Designing a minibinder for a GntR-type domain protein

The target is an HTH gntR-type domain-containing protein from Micromonosporaceae.

Target sequence: MIDFRAERAVYQQLADLLREQIVSGDVEPGGLLPSSTRLEQEHGVSRETVRRALAVLRSEGLVVTEPSYGTRVRVAEERARVAVPRGASVISRPATVEEREQLDVALGGHVLVVMVGGRVRGRYAADRTELTFS

Starting binder: DPGVEYRLLFYQLPGVYYAIIKDEEGRQVASVLLFDGKIKVFIRRKPANPELVAELIEEAKEILRAMAAN

Predicted complex (target, then binder):
Amino acid sequence: MIDFRAERAVYQQLADLLREQIVSGDVEPGGLLPSSTRLEQEHGVSRETVRRALAVLRSEGLVVTEPSYGTRVRVAEERARVAVPRGASVISRPATVEEREQLDVALGGHVLVVMVGGRVRGRYAADRTELTFS
Amino acid sequence: DPGVEYRLLFYQLPGVYYAIIKDEEGRQVASVLLFDGKIKVFIRRKPANPELVAELIEEAKEILRAMAAN
């Protein structure tokens, strides 16, 4: 609920509420946030307030806005499928400098390391990989 | 049980981490969410192989914790 008396600006509070929908699982990756008109009506805020709140979420890299379609939680576009053998283990760790270039991983991004018998079977960009299990 | 496959996908968003488990048809079976050090698990669809899905959920939790530990 927005508190118009609080020190935290109204647009920041709205951004917090929308961020909560993402981190609570109410809106999952690829899902749409409520429309700007709906947000204005539901929260009793101006169009400018909604615009600023969405800009905060965009600057944080949480959402993308598509003209005529709305604002949705950001997703990676392509994924390679990697079969995980029985008995394998999978770990995640930050990519090394070399791996960032070799695997096209952004700073702060992770690699998934698939291992069998203590030996590395492969290293994959976590945000562009689907691991398959059976 | 035999021949059932699942896919595990990770999304690293600023401050929040997701793992999505999908069946062979691409339908979402489970989601694992990590935010502020807390894990939430959502069962979206009854799995054909619930033991394998439970194992993948536990593995997803460990991977998400590693991502958040940066």
């Amino acid at each position: 609920m927005i508190d118009f008396r609080a020190e935290r600006a109204v647009y920041q509070q709205l951004a917090d509420l929308l961020r909560e929908q993402i981190v609570s699982g109410d809106v999952e990756p690829g899902g749409l946030l409520p429309s700007s008109t709906r947000l204005e009506q539901e929260h009793g805020v101006s169009r400018e307030t909604v615009r600023r709140a969405l800009a905060v979420l965009r600057s944080e890299g949480l959402v993308v806005t598509e003209p005529s379609y709305g604002t949705r939680v950001r997703v990676a576009e392509e994924r390679a499928r990697v079969a995980v053998p029985r008995g394998a283990s999978v770990i995640s760790r930050p990519a090394t400098v070399e791996e960032r270039e070799q695997l096209d991983v952004a700073l702060g991004g992770h690699v998934l390391v698939v291992m069998v018998g203590g030996r590395v079977r492969g290293r994959y960009a976590a945000d562009r990989t689907e691991l398959t299990f059976s | 049980d035999p021949g059932v496959e699942y896919r595990l996908l990770f999304y690293q968003l600023p401050g929040v981490y997701y793992a999505i488990i999908k069946d062979e048809e691409g339908r979402q079976v489970a989601s694992v969410l990590l935010f502020d050090g807390k894990i939430k698990v959502f069962i979206r669809r009854k799995p054909a192989n619930p033991e394998l899905v439970a194992e993948l959920i536990e593995e997803a939790k460990e991977i998400l914790r590693a991502m958040a530990a940066n």

All structures here are modelled, so every effect on binding is a prediction rather than a measurement.

Q: Is changing the binder's valine 16 to tryptophan and methionine 67 to glutamine an upgrade over the incumbent, the best design so far?

A: No, it is predicted to be a sideways move. On the second strand, Trp16 trades valine's contact with target Val23 for one with target Arg19. In the helix, Gln67 stays against target His110 and adds a hydrogen bond to target Ser92. The starting design remains the incumbent.

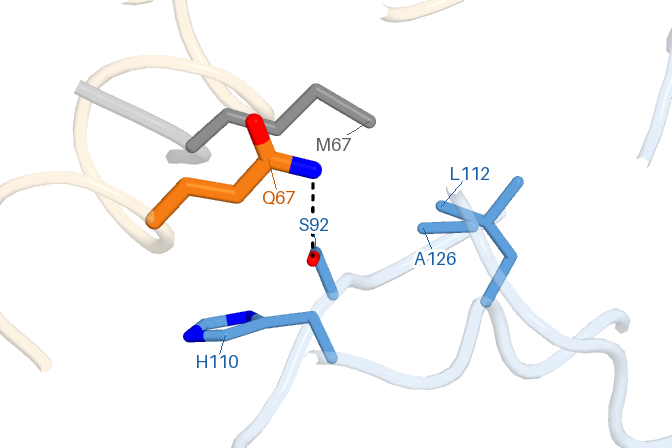
Methionine 67 to glutamine near target Ser92 and His110, with the old side chain gray, the new one orange and target residues blue. The close-ups each come from a single predicted structure, whose polar contacts are dashed; the description keeps to bonds found in a majority of the models.

Q: Is predicted binding preserved, improved or reduced by glutamate 5 to alanine with leucine 8 to histidine?

A: Sharply reduced, and no reliable complex emerges. In the incumbent, loop residue Glu5 rests on target Thr132 and Ser134, while first-strand Leu8 pairs its backbone with target Leu131 and leans on target Phe133. Polar histidine may suit that greasy spot poorly, but either substitution could be responsible.

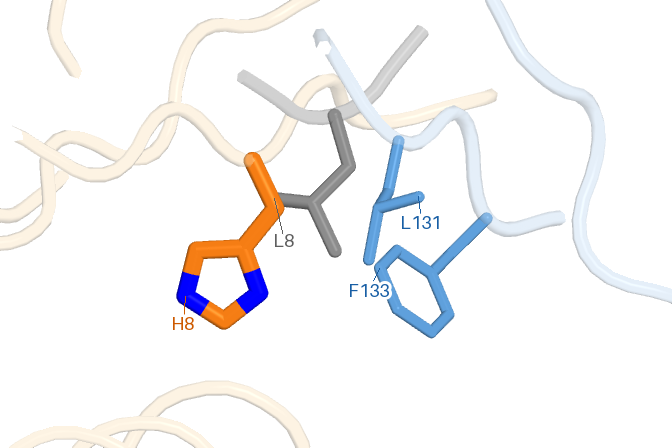
Leucine 8 to histidine beside target Leu131 and Phe133.

Q: How does modelled binding shift, if at all, with isoleucine 20 to alanine and leucine 56 to isoleucine?

A: It doesn't shift appreciably. Second-strand Ile20 only grazes target Glu28, so alanine has little to lose. In the helix, Ile56 meets target Phe133 as leucine does, suggesting that either hydrophobic shape serves.

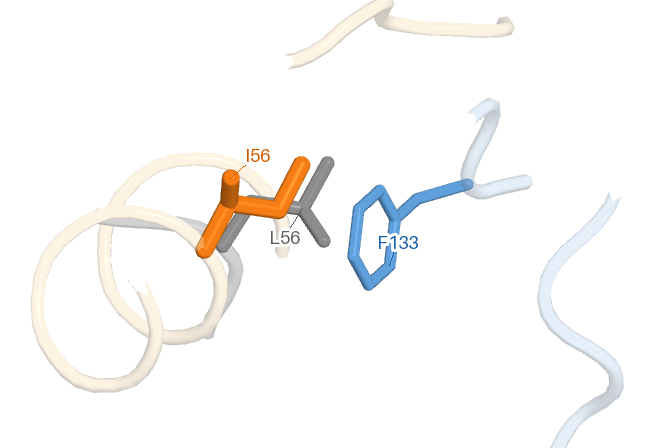
Leucine 56 to isoleucine beside target Phe133.

Q: Do phenylalanine 35 to tyrosine and glutamate 59 to tryptophan give the target a stronger partner?

A: No, an equivalent one is predicted. Third-strand Tyr35 keeps the contact with target Val23. Where the helix's Glu59 merely brushes the surface, tryptophan spreads across target Val84, Ala88, Ser89, Val90 and Phe133. Covering more surface brings this pair no evident gain.

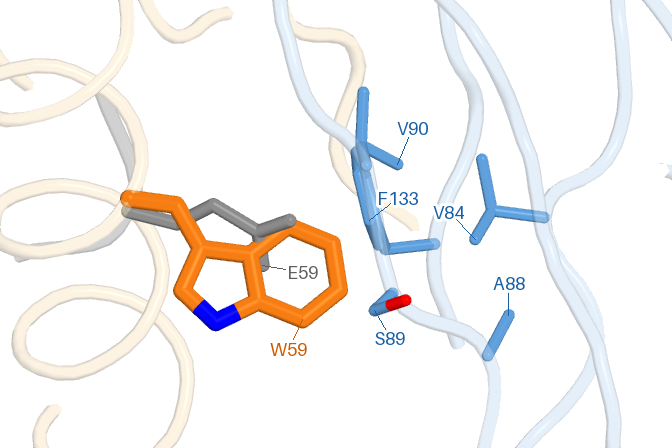
Glutamate 59 to tryptophan with target Val84, Ala88, Ser89, Val90 and Phe133.

Q: Would a variant with leucine 9 to phenylalanine and glutamate 59 to asparagine bind more weakly or more strongly?

A: Probably neither; the two are predicted to be roughly equal. Phe9, on the first strand, lies against target Arg79 and Glu130 just as leucine does. Asn59 gains a hydrogen bond to the backbone of target Val90, while the binder's Ser31 loses one to target Glu28.

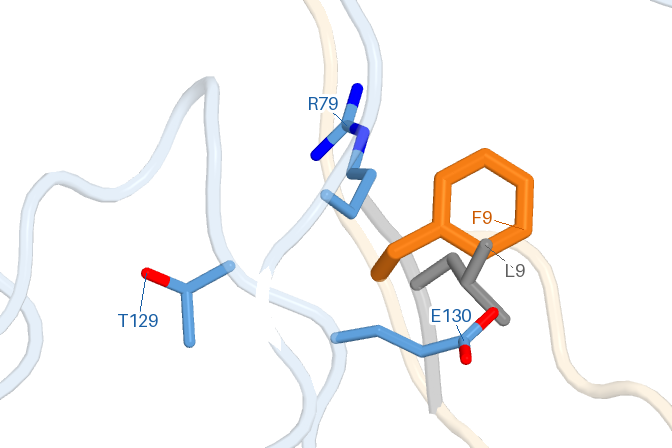
Leucine 9 to phenylalanine with target Arg79, Thr129 and Glu130.

Q: Is tyrosine 6 to histidine with leucine 8 to phenylalanine an upgrade?

A: No, a steep downgrade is predicted, with no dependable binding arrangement. Both positions lie where the first strand pairs with the target's backbone, Tyr6 at target Phe133 and Leu8 at target Leu131. New side chains could disturb that pairing indirectly. Both variants replacing Leu8 fare badly, which casts suspicion on it, though neither changes it alone.

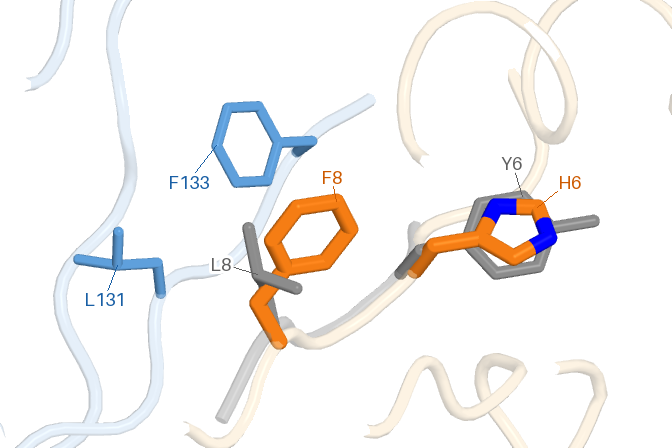
Tyrosine 6 to histidine and leucine 8 to phenylalanine opposite target Leu131 and Phe133.

Q: Is binding preserved, improved or reduced after tyrosine 11 to glycine and lysine 40 to histidine?

A: Preserved, by prediction. Glycine gives up the first-strand tyrosine's contacts with target Pro29, Val75 and Arg79, and fourth-strand His40 loses lysine's faint touch on target Ser24. The binder's Leu13 picks up target Arg19 and Leu62, perhaps compensating. The Tyr11 ring appears dispensable.

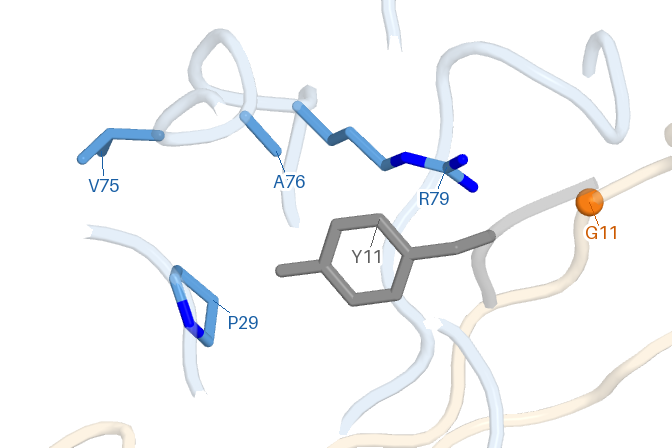
Tyrosine 11 to glycine near target Pro29, Val75 and Arg79.

Q: How does binding shift with tyrosine 11 to tryptophan and valine 16 to leucine?

A: The models show no real shift. Trp11 hydrogen-bonds to the backbone of target Arg74 and lies on that residue and on target Val75, Ala76 and Asp127. Leu16 retains target Val23, while the binder's Tyr18 loses its hydrogen bond to the backbone of target Ile22. With both glycine and tryptophan tolerated, size seems unimportant at position 11.

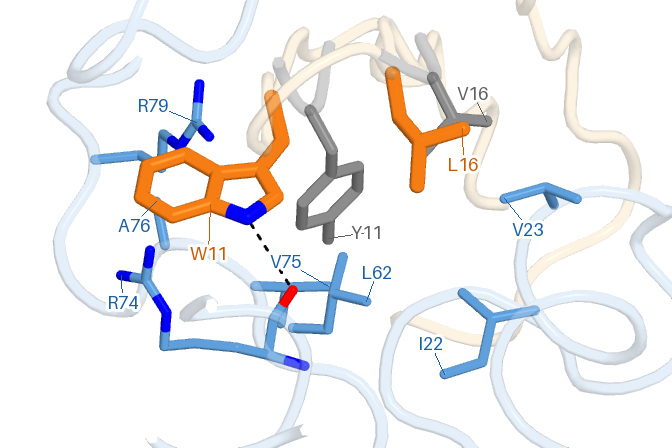
Tyrosine 11 to tryptophan and valine 16 to leucine near target Val23, Arg74, Val75 and Ala76.

Q: Do arginine 7 to tryptophan and asparagine 70 to leucine make a stronger partner?

A: No, a far weaker one is predicted, and it cannot be placed with confidence. First-strand Arg7 forms a salt bridge with target Glu130, despite lying against the like-charged target Arg81. Terminal Asn70 touches target Pro94. Tryptophan cannot make the bridge, but the Gly11 variant also loses it without harm, so the ring's bulk or Leu70 may matter more.

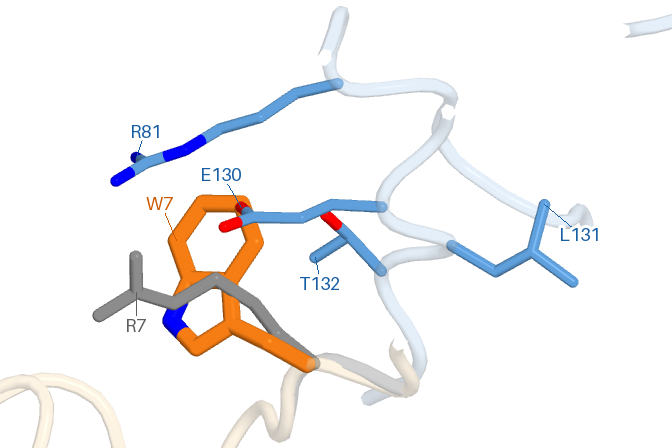
Arginine 7 to tryptophan, laid onto the incumbent's pose, near target Arg81 and Glu130.

Q: Would leucine 9 to arginine with proline 14 to tyrosine bind more weakly or more strongly?

A: Most likely about equally, the models say. Arg9 keeps leucine's contacts and bridges to target Glu130, but it sits near the positive target Arg79, and the binder's Arg7 loses its own bridge. In effect the bridge changes hands. Loop residue Tyr14 keeps target Leu62 and swaps proline's contact with target Gly61 for a hydrogen bond to the backbone of target Glu60.

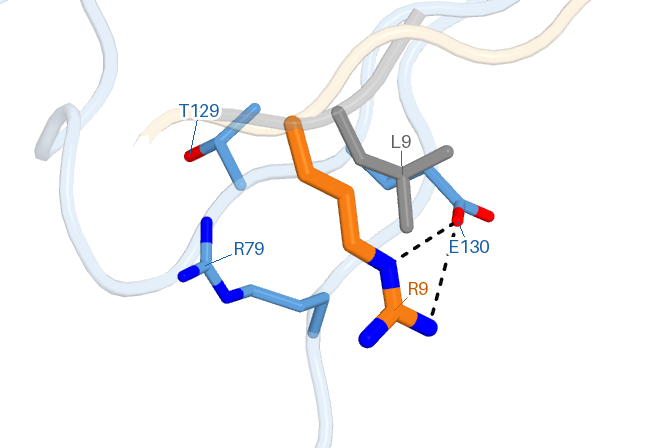
Leucine 9 to arginine with target Arg79, Thr129 and Glu130.

Q: Is glutamine 28 to asparagine an upgrade?

A: Yes, it is a predicted upgrade. The binder's loop glutamine hardly reaches target Glu28, whereas asparagine hydrogen-bonds to it. The shorter side chain plausibly presents its amide better, with less flexibility to surrender. The binder's Arg7 also gains contact with target Thr132, and its Leu13 with target Val73. This variant becomes the incumbent.

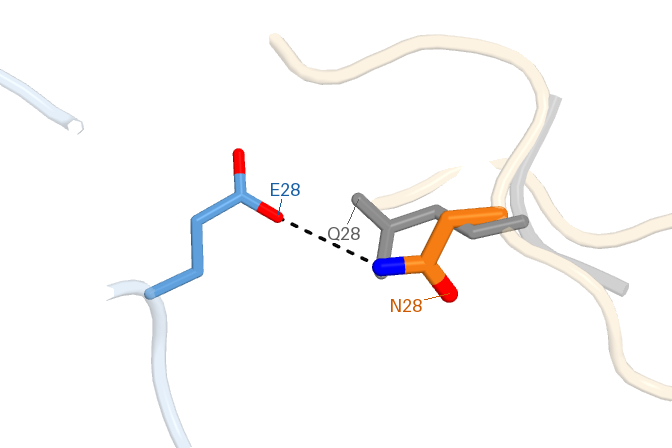
Glutamine 28 to asparagine beside target Glu28.

Q: Is predicted binding preserved, improved or reduced by phenylalanine 35 to lysine?

A: Preserved. Lysine still lies against target Val23, presumably using its hydrocarbon stem, so this contact does not seem to require a ring. The incumbent keeps Phe35.

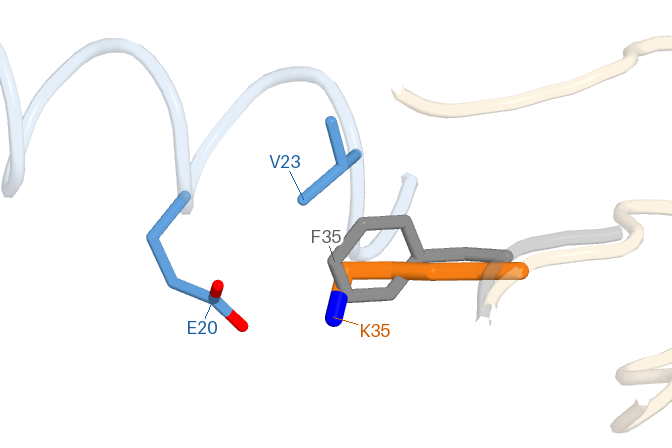
Phenylalanine 35 to lysine near target Glu20 and Val23.

Q: How does binding shift with tyrosine 18 to leucine and lysine 40 to leucine?

A: It shifts far downward in the prediction. Second-strand Tyr18 hydrogen-bonds to the backbone of target Ile22 and rests on target Glu28 and Pro29; leucine keeps only the last. Leu40 loses a marginal contact with target Ser24. Losing tyrosine is the likelier cause, although the Trp11 variant sheds the same two Tyr18 contacts harmlessly, so they are not the whole explanation.

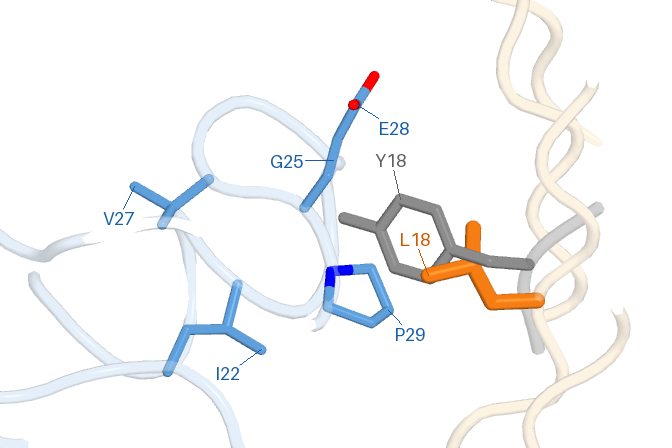
Tyrosine 18 to leucine near target Ile22, Glu28 and Pro29.

Q: Does phenylalanine 10 to arginine give the target a stronger partner?

A: No, a much weaker one is expected. First-strand Phe10 makes a backbone hydrogen bond to target Arg79 and presses on target Leu112. Arginine does neither and only skims target Glu78. The binder moves, and its Tyr6 loses backbone pairing with target Phe133. A charge seems ill suited to this hydrophobic site.

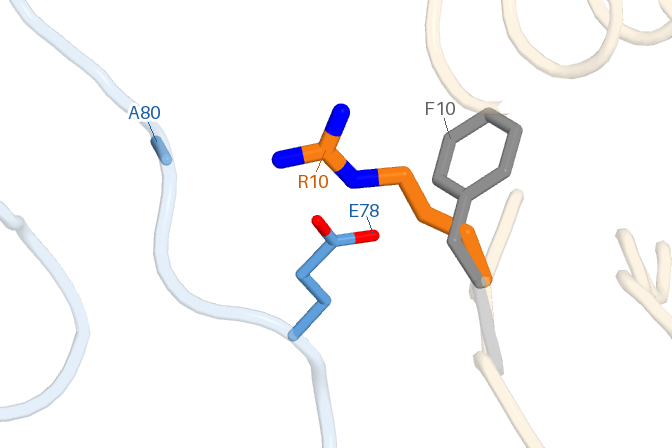
Phenylalanine 10 to arginine, with the old binder laid onto the new pose, near target Glu78 and Ala80.

Q: Would phenylalanine 10 to proline with asparagine 49 to arginine bind more weakly or more strongly?

A: More strongly, according to the models. Pro10 keeps both the backbone bond to target Arg79 and the contact with target Leu112. Its nonpolar ring may suit the site while stiffening the chain, and the binder's Gln12 gains a hydrogen bond to the backbone of target His110. Loop position 49 goes from no steady contact to a light touch on target Ser134. The credit cannot be divided, and both substitutions join Asn28 in the new incumbent.

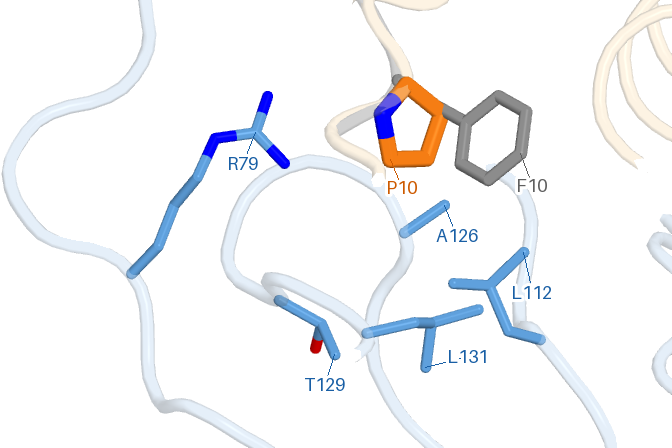
Phenylalanine 10 to proline with target Arg79, Leu112 and Ala126.

Q: Is tyrosine 6 to leucine with proline 14 to alanine an upgrade?

A: No, it is a large predicted downgrade. Leu6 still pairs its backbone with target Phe133. Ala14 loses proline's contact with target Gly61, and the binder's Gln12 loses its bond to the backbone of target Gly108. These modest changes hardly explain the drop. Tyr6 is replaced in two poor variants, whereas Pro14 has been replaced harmlessly once, hinting that the tyrosine matters.

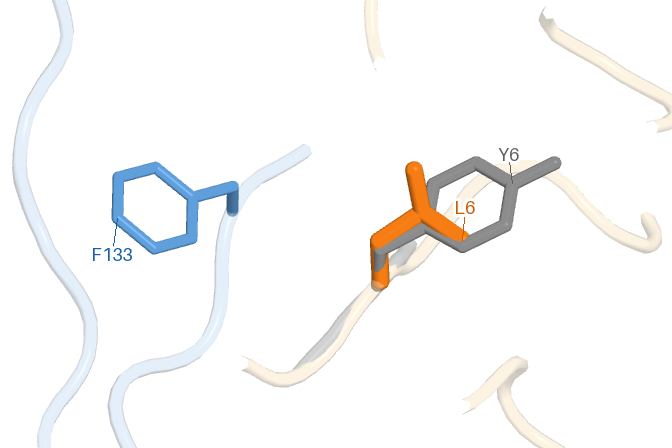
Tyrosine 6 to leucine beside target Phe133.

Q: Is binding preserved, improved or reduced following serine 31 to lysine and phenylalanine 42 to serine?

A: Greatly reduced, by prediction. On the third strand, Lys31 turns serine's hydrogen bond with target Glu28 into a salt bridge. On the fourth, Ser42 abandons the ring's contact with target Gly25, and the binder's Tyr18 loses that glycine too. Lost packing may outweigh the new charge pair, though crowding by lysine is also possible.

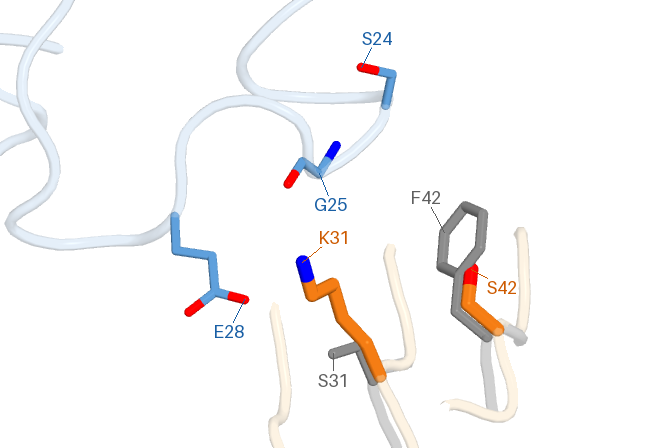
Serine 31 to lysine and phenylalanine 42 to serine near target Ser24, Gly25 and Glu28.

Q: How does modelled binding shift with aspartate 36 to glutamate and glutamate 59 to leucine?

A: It shifts upward. Loop residue Asp36 has no steady partner, but the longer glutamate forms a salt bridge with target Arg8. Leu59 exchanges the hydrogen bond that Glu59 now makes to the backbone of target Val90 for hydrophobic contact with that valine and target Phe133. The binder also repositions, bringing its Val16 onto target Arg19 and Glu60. Tryptophan covered this patch without benefit, so packing by Leu59 need not be the cause. Both substitutions enter the incumbent.

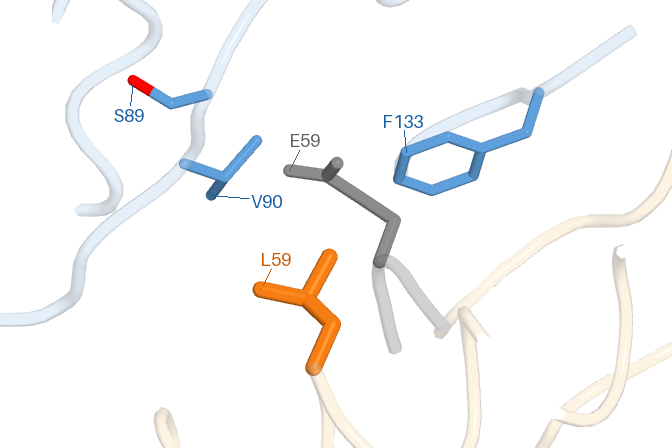
Glutamate 59 to leucine with target Ser89, Val90 and Phe133.

Q: Does lysine 40 to serine give the target a stronger partner?

A: No, a far weaker one is predicted, with no trustworthy placement. In the repositioned incumbent, Lys40 lies against target Glu20 and forms a salt bridge with it, for which serine lacks the length and charge. Histidine was tolerated when this position scarcely met the target, so lysine's importance probably comes with the new arrangement.

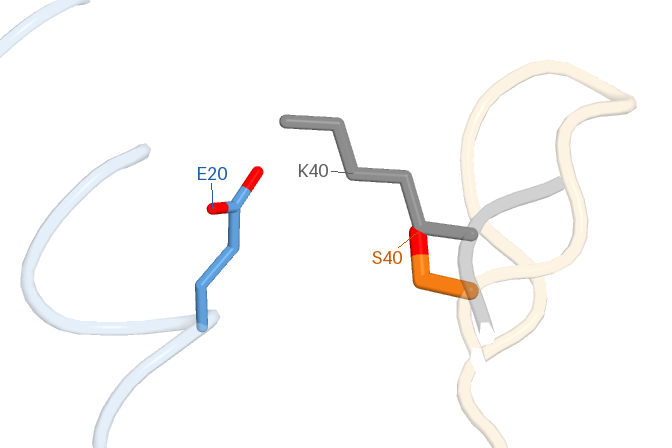
Lysine 40 to serine, laid onto the incumbent's pose, near target Glu20.

The best design carries phenylalanine 10 to proline, glutamine 28 to asparagine, aspartate 36 to glutamate, asparagine 49 to arginine and glutamate 59 to leucine. It is predicted to bind far better than the start, with a confidently modelled interface.

Final binder: DPGVEYRLLPYQLPGVYYAIIKDEEGRNVASVLLFEGKIKVFIRRKPARPELVAELIELAKEILRAMAAN

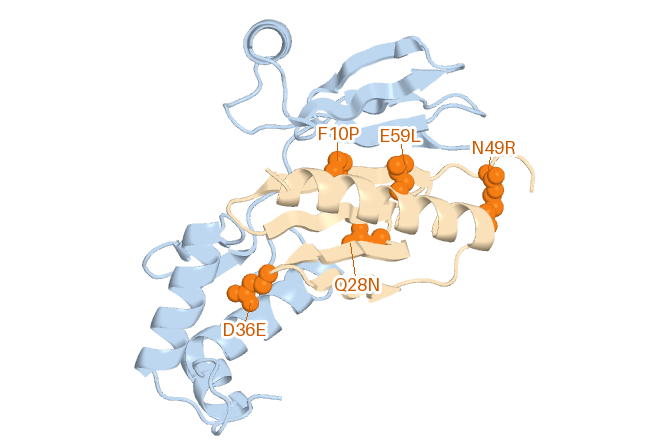
The whole final complex, with the target pale blue, the binder pale orange and side chains that differ from the start as orange spheres.

The predictions favor a first strand that pairs with target Leu131 and Phe133, keeping the binder's Tyr6, Arg7 and Leu8, although none is tested alone. Binder position 10 does best with a nonpolar residue against target Leu112, proline in the best design. The helix offers hydrophobic side chains, with Leu52, Leu56 and Leu59 on target Phe133 and Ile63 on target Leu112.

On the binder's sheet, the models favor keeping the aromatic Tyr18 and Phe42, which end up around target Val23, and long charged side chains, Glu36 for target Arg8 and Lys40 for target Glu20. The binder's Asn28 helps when introduced, though its hydrogen bond is absent from the final model. Binder positions 9, 11, 16 and 35 look permissive, and added bulk there brings no predicted gain. The changes to avoid are arginine at position 10, serine at position 40 once its salt bridge forms, and disturbance of the paired strand.